Side-chain replacements in a minibinder against an SIS domain-containing protein

The target was an SIS domain-containing protein from Lacrimispora indolis, possibly a single domain of it.

Target sequence: MLIEAINKNYEKLNESDIRNDFLNTCQQVESSANLLKIAKEIRKSQNVVYGTGQAQSHCAMEMQRLFVQMNKYIYYVGASDELYMLSKNLGPDDLVIVISLSGNVQKIKVTLQLLHLKKVKLVSITNLQSNLLAGMSDYSLYAVSNPVKIGEHLYHNSFVNFLTVIEYVFLSYIEVSEGQSPSIYLFSTVFRNISYPDLSMRTDSPLPLGTSVISLELSQYKQEI

Starting binder: MSAYDQARFLLRSKARYLYDEGVITRDQYDEFIRRINNAGDDAEELLDIYLQLYILHYIKLAQ

Structure prediction before any mutation:
């Protein structure tokens, strides 16, 4: 009952906010020189993907699922201790992809430093902000996922656009592997006229980036049930 | 293959996945497929379908 009510409110309210964040994510990712570079690195590497939290781990598992369709295995790591143990044996032929909302990865900083010493390539996928993980990464991609206040001290960030970024990486991989290029850039062509028609029109919204009912506490509340 | 053809293909693949995973019913799946096929090159309809499917996918992942 509570979860159903939250999900219905999430769908109703977040579609509007997620629409703008989605279009901004598409624009940000399609303009990134890193998208094609990451796809090429995945192709030539043994790949590992790690999520710093529960939602990020679900995104990491989805990335593994997607790439199986192209007979490309990206090994999902479920725990920071496992990532540390792997980092002892990884080398220049390996790529590690870290998915983190904030990019504040102090808990795994030692592991990331070891990867650097082992000359392992590091890719970050984070919210669009300056962060430690991106600063330590060889390549970075960004989702646009704005926090929305849903209670007095309670904020939520949707991970829908992390799925979007992961799908862009997968489509870019298909492009480099199959030699067909149009599908990625054609999302910007398909959706371009839907996005905000003018940056000045975005000033009509008092909080254009901040109205989502998705919350971190939904995850915490669900875990307590 | 046009950009719209590719977008519709990806949407149909996402809908099939959600059906196979039990996130949507057969009737919901058939309706998504009908909407995708009937959308043609209607970017607004394709975006609406995109967001609905991605929200459903995210909700499943968040369970």

The site was largely helical, with a hydrophobic patch at target F22, F191 and I194, another at F159, V160 and L163, and charges at R19, E62 and E167. The 63-residue binder met it through helices 1 and 3. All structures and outcomes here were computed, not measured. Each mutant was made from, and compared with, the best design so far.

1. L61M replaced a helix 3 leucine that packed against target H58 and L163 and hydrogen-bonded to H58 through its backbone. The predicted interaction lost strength. Methionine kept the packing but not the hydrogen bond, and the binder shifted, moving its K14 salt bridge from target E167 to E62. The longer side chain may have disturbed the fit.

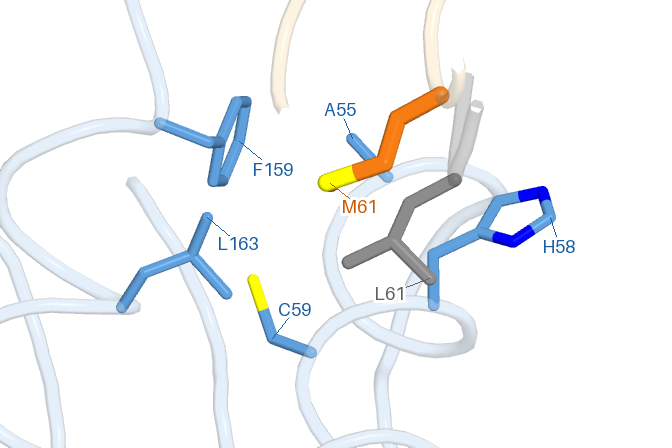
L61M beside target H58, F159 and L163, with the old side chain gray, the new one orange and target residues blue. Only one of the repeated predictions is pictured each time, with dashes for its possible hydrogen bonds; the text counts only contacts that most of the models share.

2. Y58W and A62T altered the end of helix 3, where tyrosine lay against target F159 and V160 and alanine grazed H58. The pair was predicted to enhance affinity and was carried forward. Tryptophan added target A55, H58, C59, L163 and E217, while threonine reached Q220. The larger ring probably filled the pocket better, although neither replacement was tested alone.

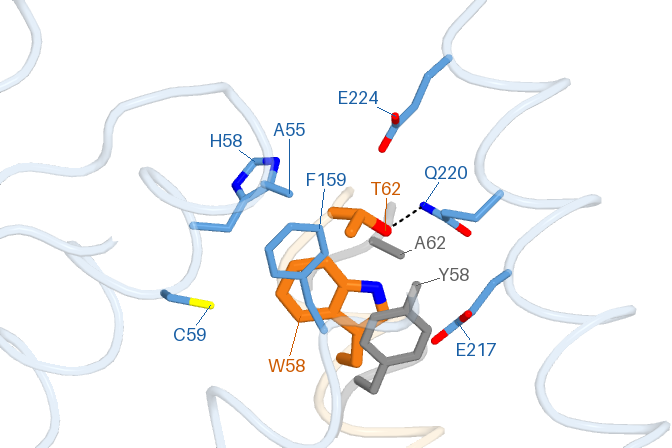
Y58W and A62T with target A55, H58, C59, F159 and Q220.

3. I55L and L61T replaced residues contacting target V213 and target H58, E62 and L163, respectively. Predicted affinity fell sharply, and no reliable binding mode emerged. Threonine, short and poorly suited to helices, may have left L163 uncovered, but the cause was unresolved.

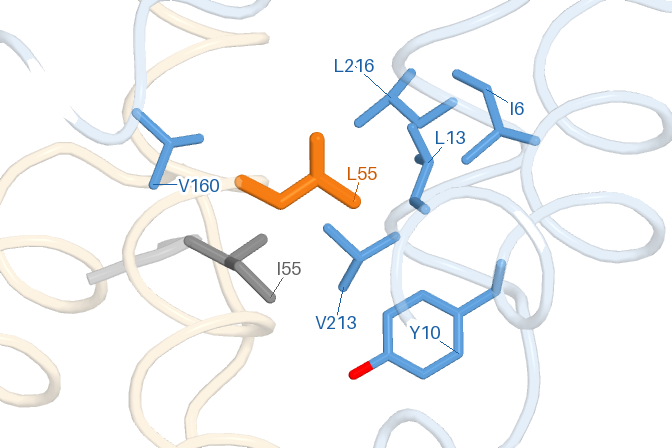
I55L with target Y10, V160 and V213.

4. L47V, D48E, Y54I and T62E all lay in helix 3. L47 had contacted target R19, F22, L23, F191 and I194; D48 paired with R19; Y54 lay on L163 and E167; and T62 met Q220. Modelled association was on par with the best design so far, which was retained. In a shifted pose, valine lost R19 and L23, E48 kept its salt bridge but approached like-charged target E15, isoleucine met V160 and L163, and the glutamate at 62 made little contact. Gains and losses may have cancelled.

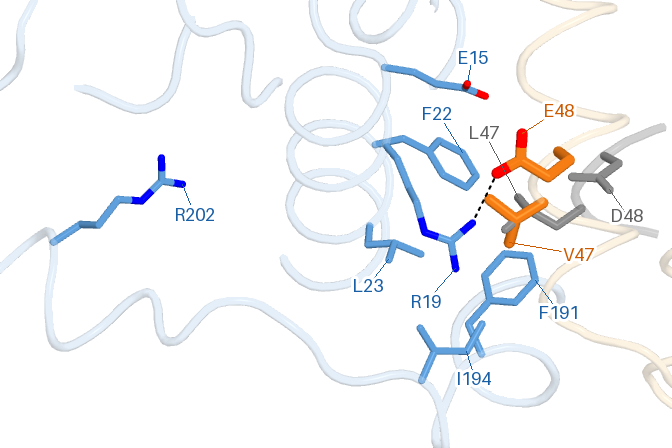
L47V and D48E with target E15, R19, F22 and F191.

5. L10V, R35Q, A43G and L47A spanned all three helices. L10 had touched target L186, R35 had no steady partner, A43 lay on V190 and I194, and L47 sat in the F22 patch. The binder was predicted to grip far worse. V10 moved to target F187 and Q35 bonded to the D204 backbone, but glycine hardly made contact and A47 retained only F191. Shrinking neighboring side chains probably underfilled the patch.

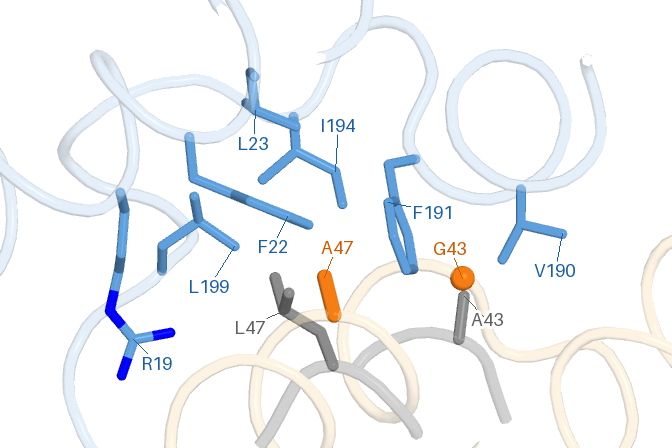
L47A and A43G with target F22, V190, F191 and I194.

6. L47V alone shortened the leucine lying among target R19, F22, L23, F191 and I194. The computed interaction weakened. Valine kept only F22 and F191, and as the binder shifted, its E44 lost the salt bridge to target R19 and its H57 the hydrogen bond to E62. In this background, leucine's reach apparently helped seat the helix.

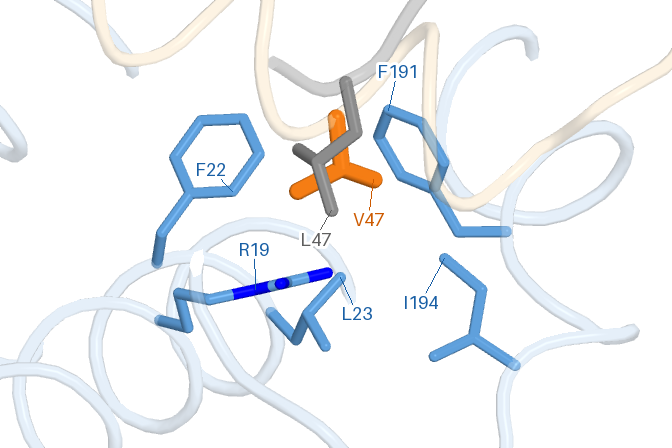
L47V with target R19, F22, L23, F191 and I194.

7. L51K replaced a helix 3 leucine resting on target R19 and F22. The change was predicted to reduce affinity. The pose moved, and lysine packed only against target I18. A positive charge probably suited neither the aromatic surface nor the nearby arginine.

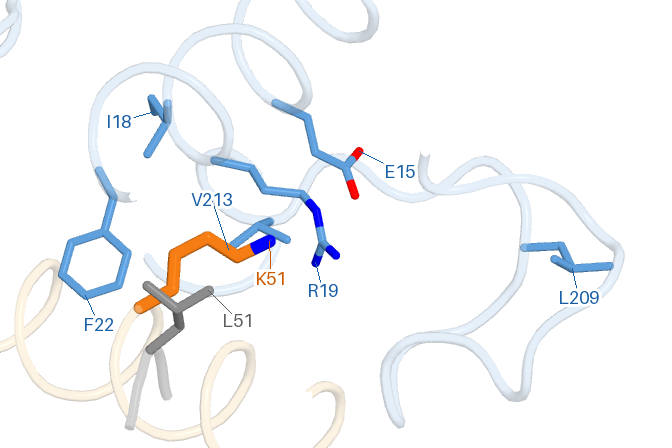
L51K with target I18, R19 and F22.

8. Y50W, L51H, I55L and L56W changed the middle of helix 3. Y50 had contacted target F22 and F187, L51 met R19 and F22, I55 met V213, and L56 met L207. Predicted affinity dropped steeply. W50 lay against target F22, C26 and F191, H51 against I18 and F22, and L55 against V160, while W56 found no steady partner. Added bulk or polarity may have spoiled the fit, but the contacts singled out no cause.

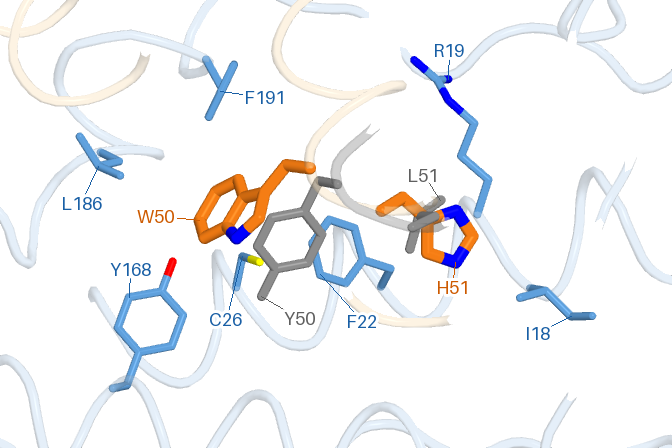
Y50W and L51H with target I18, F22, C26 and F191.

9. K14H replaced the helix 1 lysine that formed a salt bridge with target E167. Modelled association was less favorable than for the best design so far. Histidine made no lasting contact, probably because it is shorter and mostly uncharged.

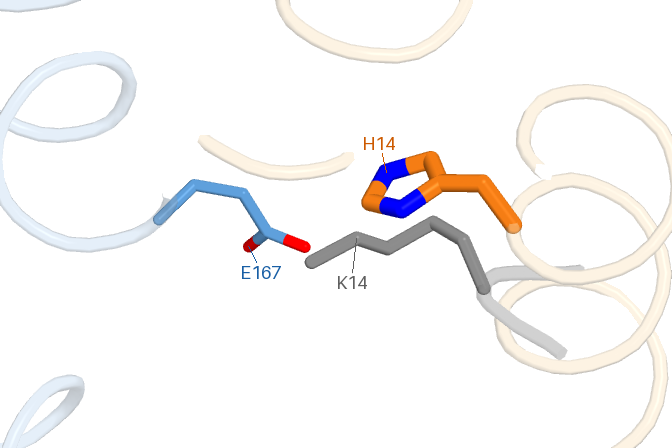
K14H with target E167.

10. Y54M replaced the helix 3 tyrosine lying on target L163 and E167. The binder was predicted to grip far better, and the replacement was kept. Methionine preserved both contacts and added target F22 and T164. Its flexible, nonpolar chain probably settled between the hydrophobic patches more easily than a rigid ring.

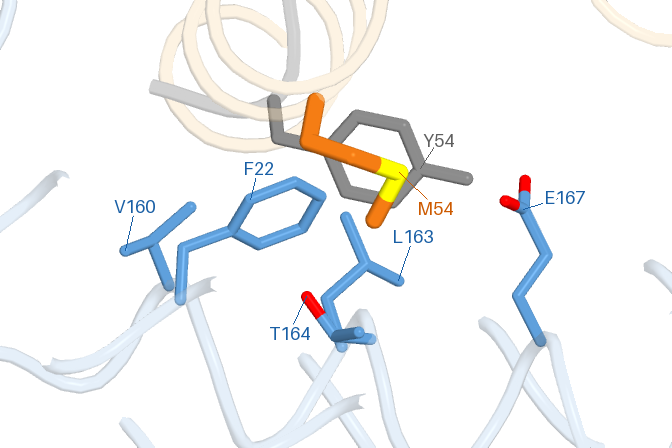
Y54M with target F22, L163, T164 and E167.

11. Q6E, K14E, L46M and L51N came together. Q6 had grazed target S183, K14 paired with E167, L46 brushed V190 and F191, and L51 packed against I18, R19, F22 and L207. The predicted interaction lost much of its strength, leaving no trustworthy pose. Reversing the charge opposite E167 and making position 51 polar were plausible causes, consistent with mutants 9 and 7.

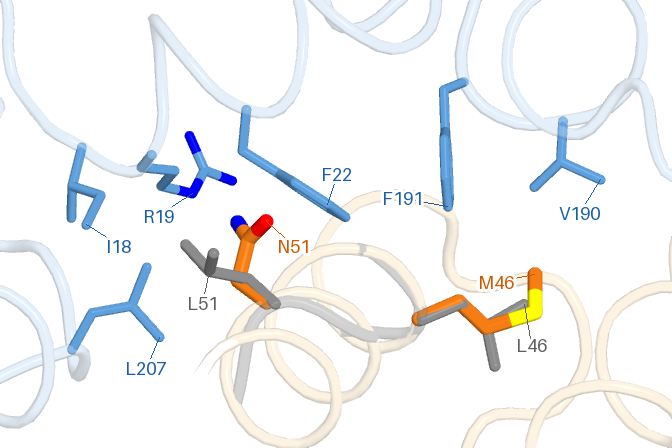
L51N and L46M, laid onto the earlier design's pose, with target R19, F22, V190 and F191.

12. A43E, E44V, L47V and L61Y altered both ends of helix 3. A43 had lain on target V190 and I194, E44 paired with R19, L47 occupied the F22 patch, and L61 contacted H58, E62 and L163. The set was predicted to reduce affinity greatly, and no dependable complex was obtained. Placing a charge against V190 while removing an acidic partner of R19 may have contributed.

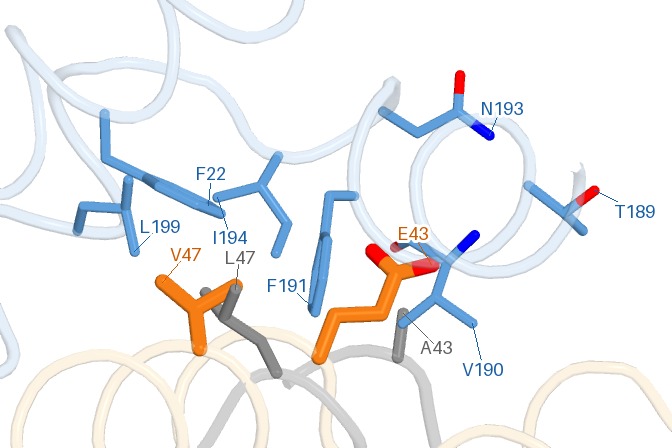
L47V and A43E with target F22, V190, F191 and I194.

13. E44D and L47V shortened two side chains: the glutamate touching target R19 and I194, and the leucine in the F22 patch. Predicted affinity was roughly preserved, and the pair was not adopted. Aspartate kept the salt bridge and added hydrogen bonds to the backbone of target S195 and Y196, perhaps offsetting valine's loss of F22 and I194.

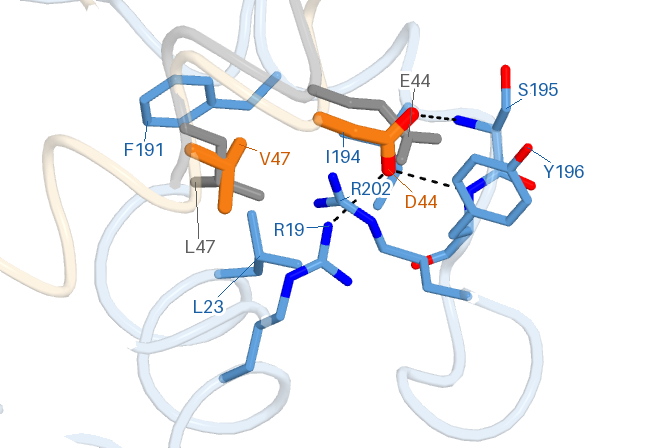
L47V and E44D with target R19, L23, F191, S195 and Y196.

14. E44D alone shortened the glutamate that paired with target R19 and packed on I194. Computed association was disfavored relative to the best design so far. Aspartate kept both contacts but made no bonds to the target loop, while binder L51 lost target I18 and M54 lost F22. Reaching that loop may have required the smaller neighbor at 47.

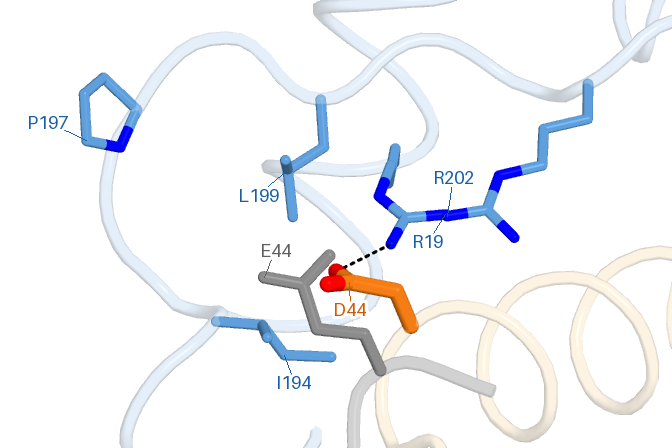
E44D with target R19 and I194.

15. E44D and L47V were combined with Y50M and Q52E. E44 had contacted target R19 and I194, L47 the F22 patch, Y50 lay on F22, L186 and F191, and Q52 bonded to the P206 backbone and touched L207 and L209. The binder was predicted to grip better, and all four were kept. D44 held target R19 and hydrogen-bonded to S195, V47 kept all its partners but I194, M50 lay on F22 and F191, and E52 had no steady contact. Comparison with mutant 13 pointed to Y50M, Q52E or both; the slimmer methionine may have eased packing.

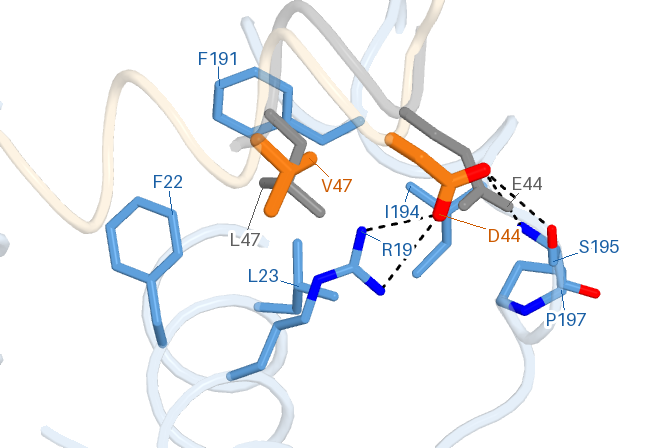
L47V and E44D with target R19, F22, F191 and S195.

Mutant 15 was the best design overall, with a confidently modelled interface and predicted binding far above that of the start. It carried E44D, L47V, Y50M, Q52E, Y54M, Y58W and A62T.

Final binder: MSAYDQARFLLRSKARYLYDEGVITRDQYDEFIRRINNAGDDADELVDIMLELMILHWIKLTQ

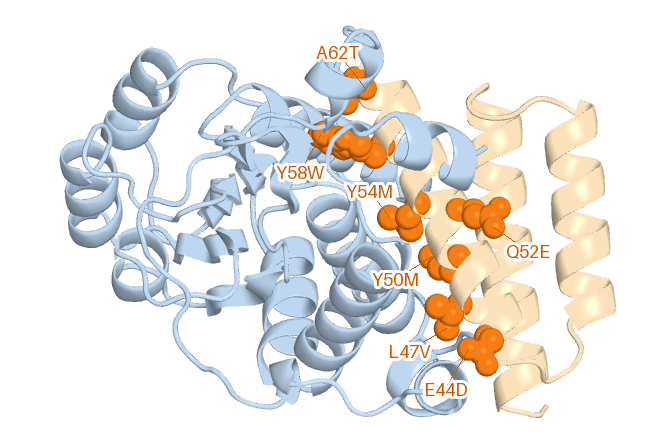
The final complex, with the target pale blue, the binder pale orange and side chains differing from the start as orange spheres.

The predictions favored a nonpolar face on binder helix 3: alanine at 43 against target V190 and I194, aliphatic side chains at 47, 50 and 51 around F22, methionine at 54 and leucine at 61 against L163, and tryptophan at 58 (tested only alongside T62) in the H58 and F159 pocket. They also favored complementary charges, with binder K14 opposite target E167 and acidic residues at 44 and 48 opposite R19. Aspartate at 44 and valine at 47 each lowered predicted affinity alone, but were tolerated together. The changes to avoid, on these predictions, were polar residues at 51, loss of the positive charge at 14 and methionine at 61, along with, on weaker evidence from combined replacements, glycine or glutamate at 43 and alanine at 47.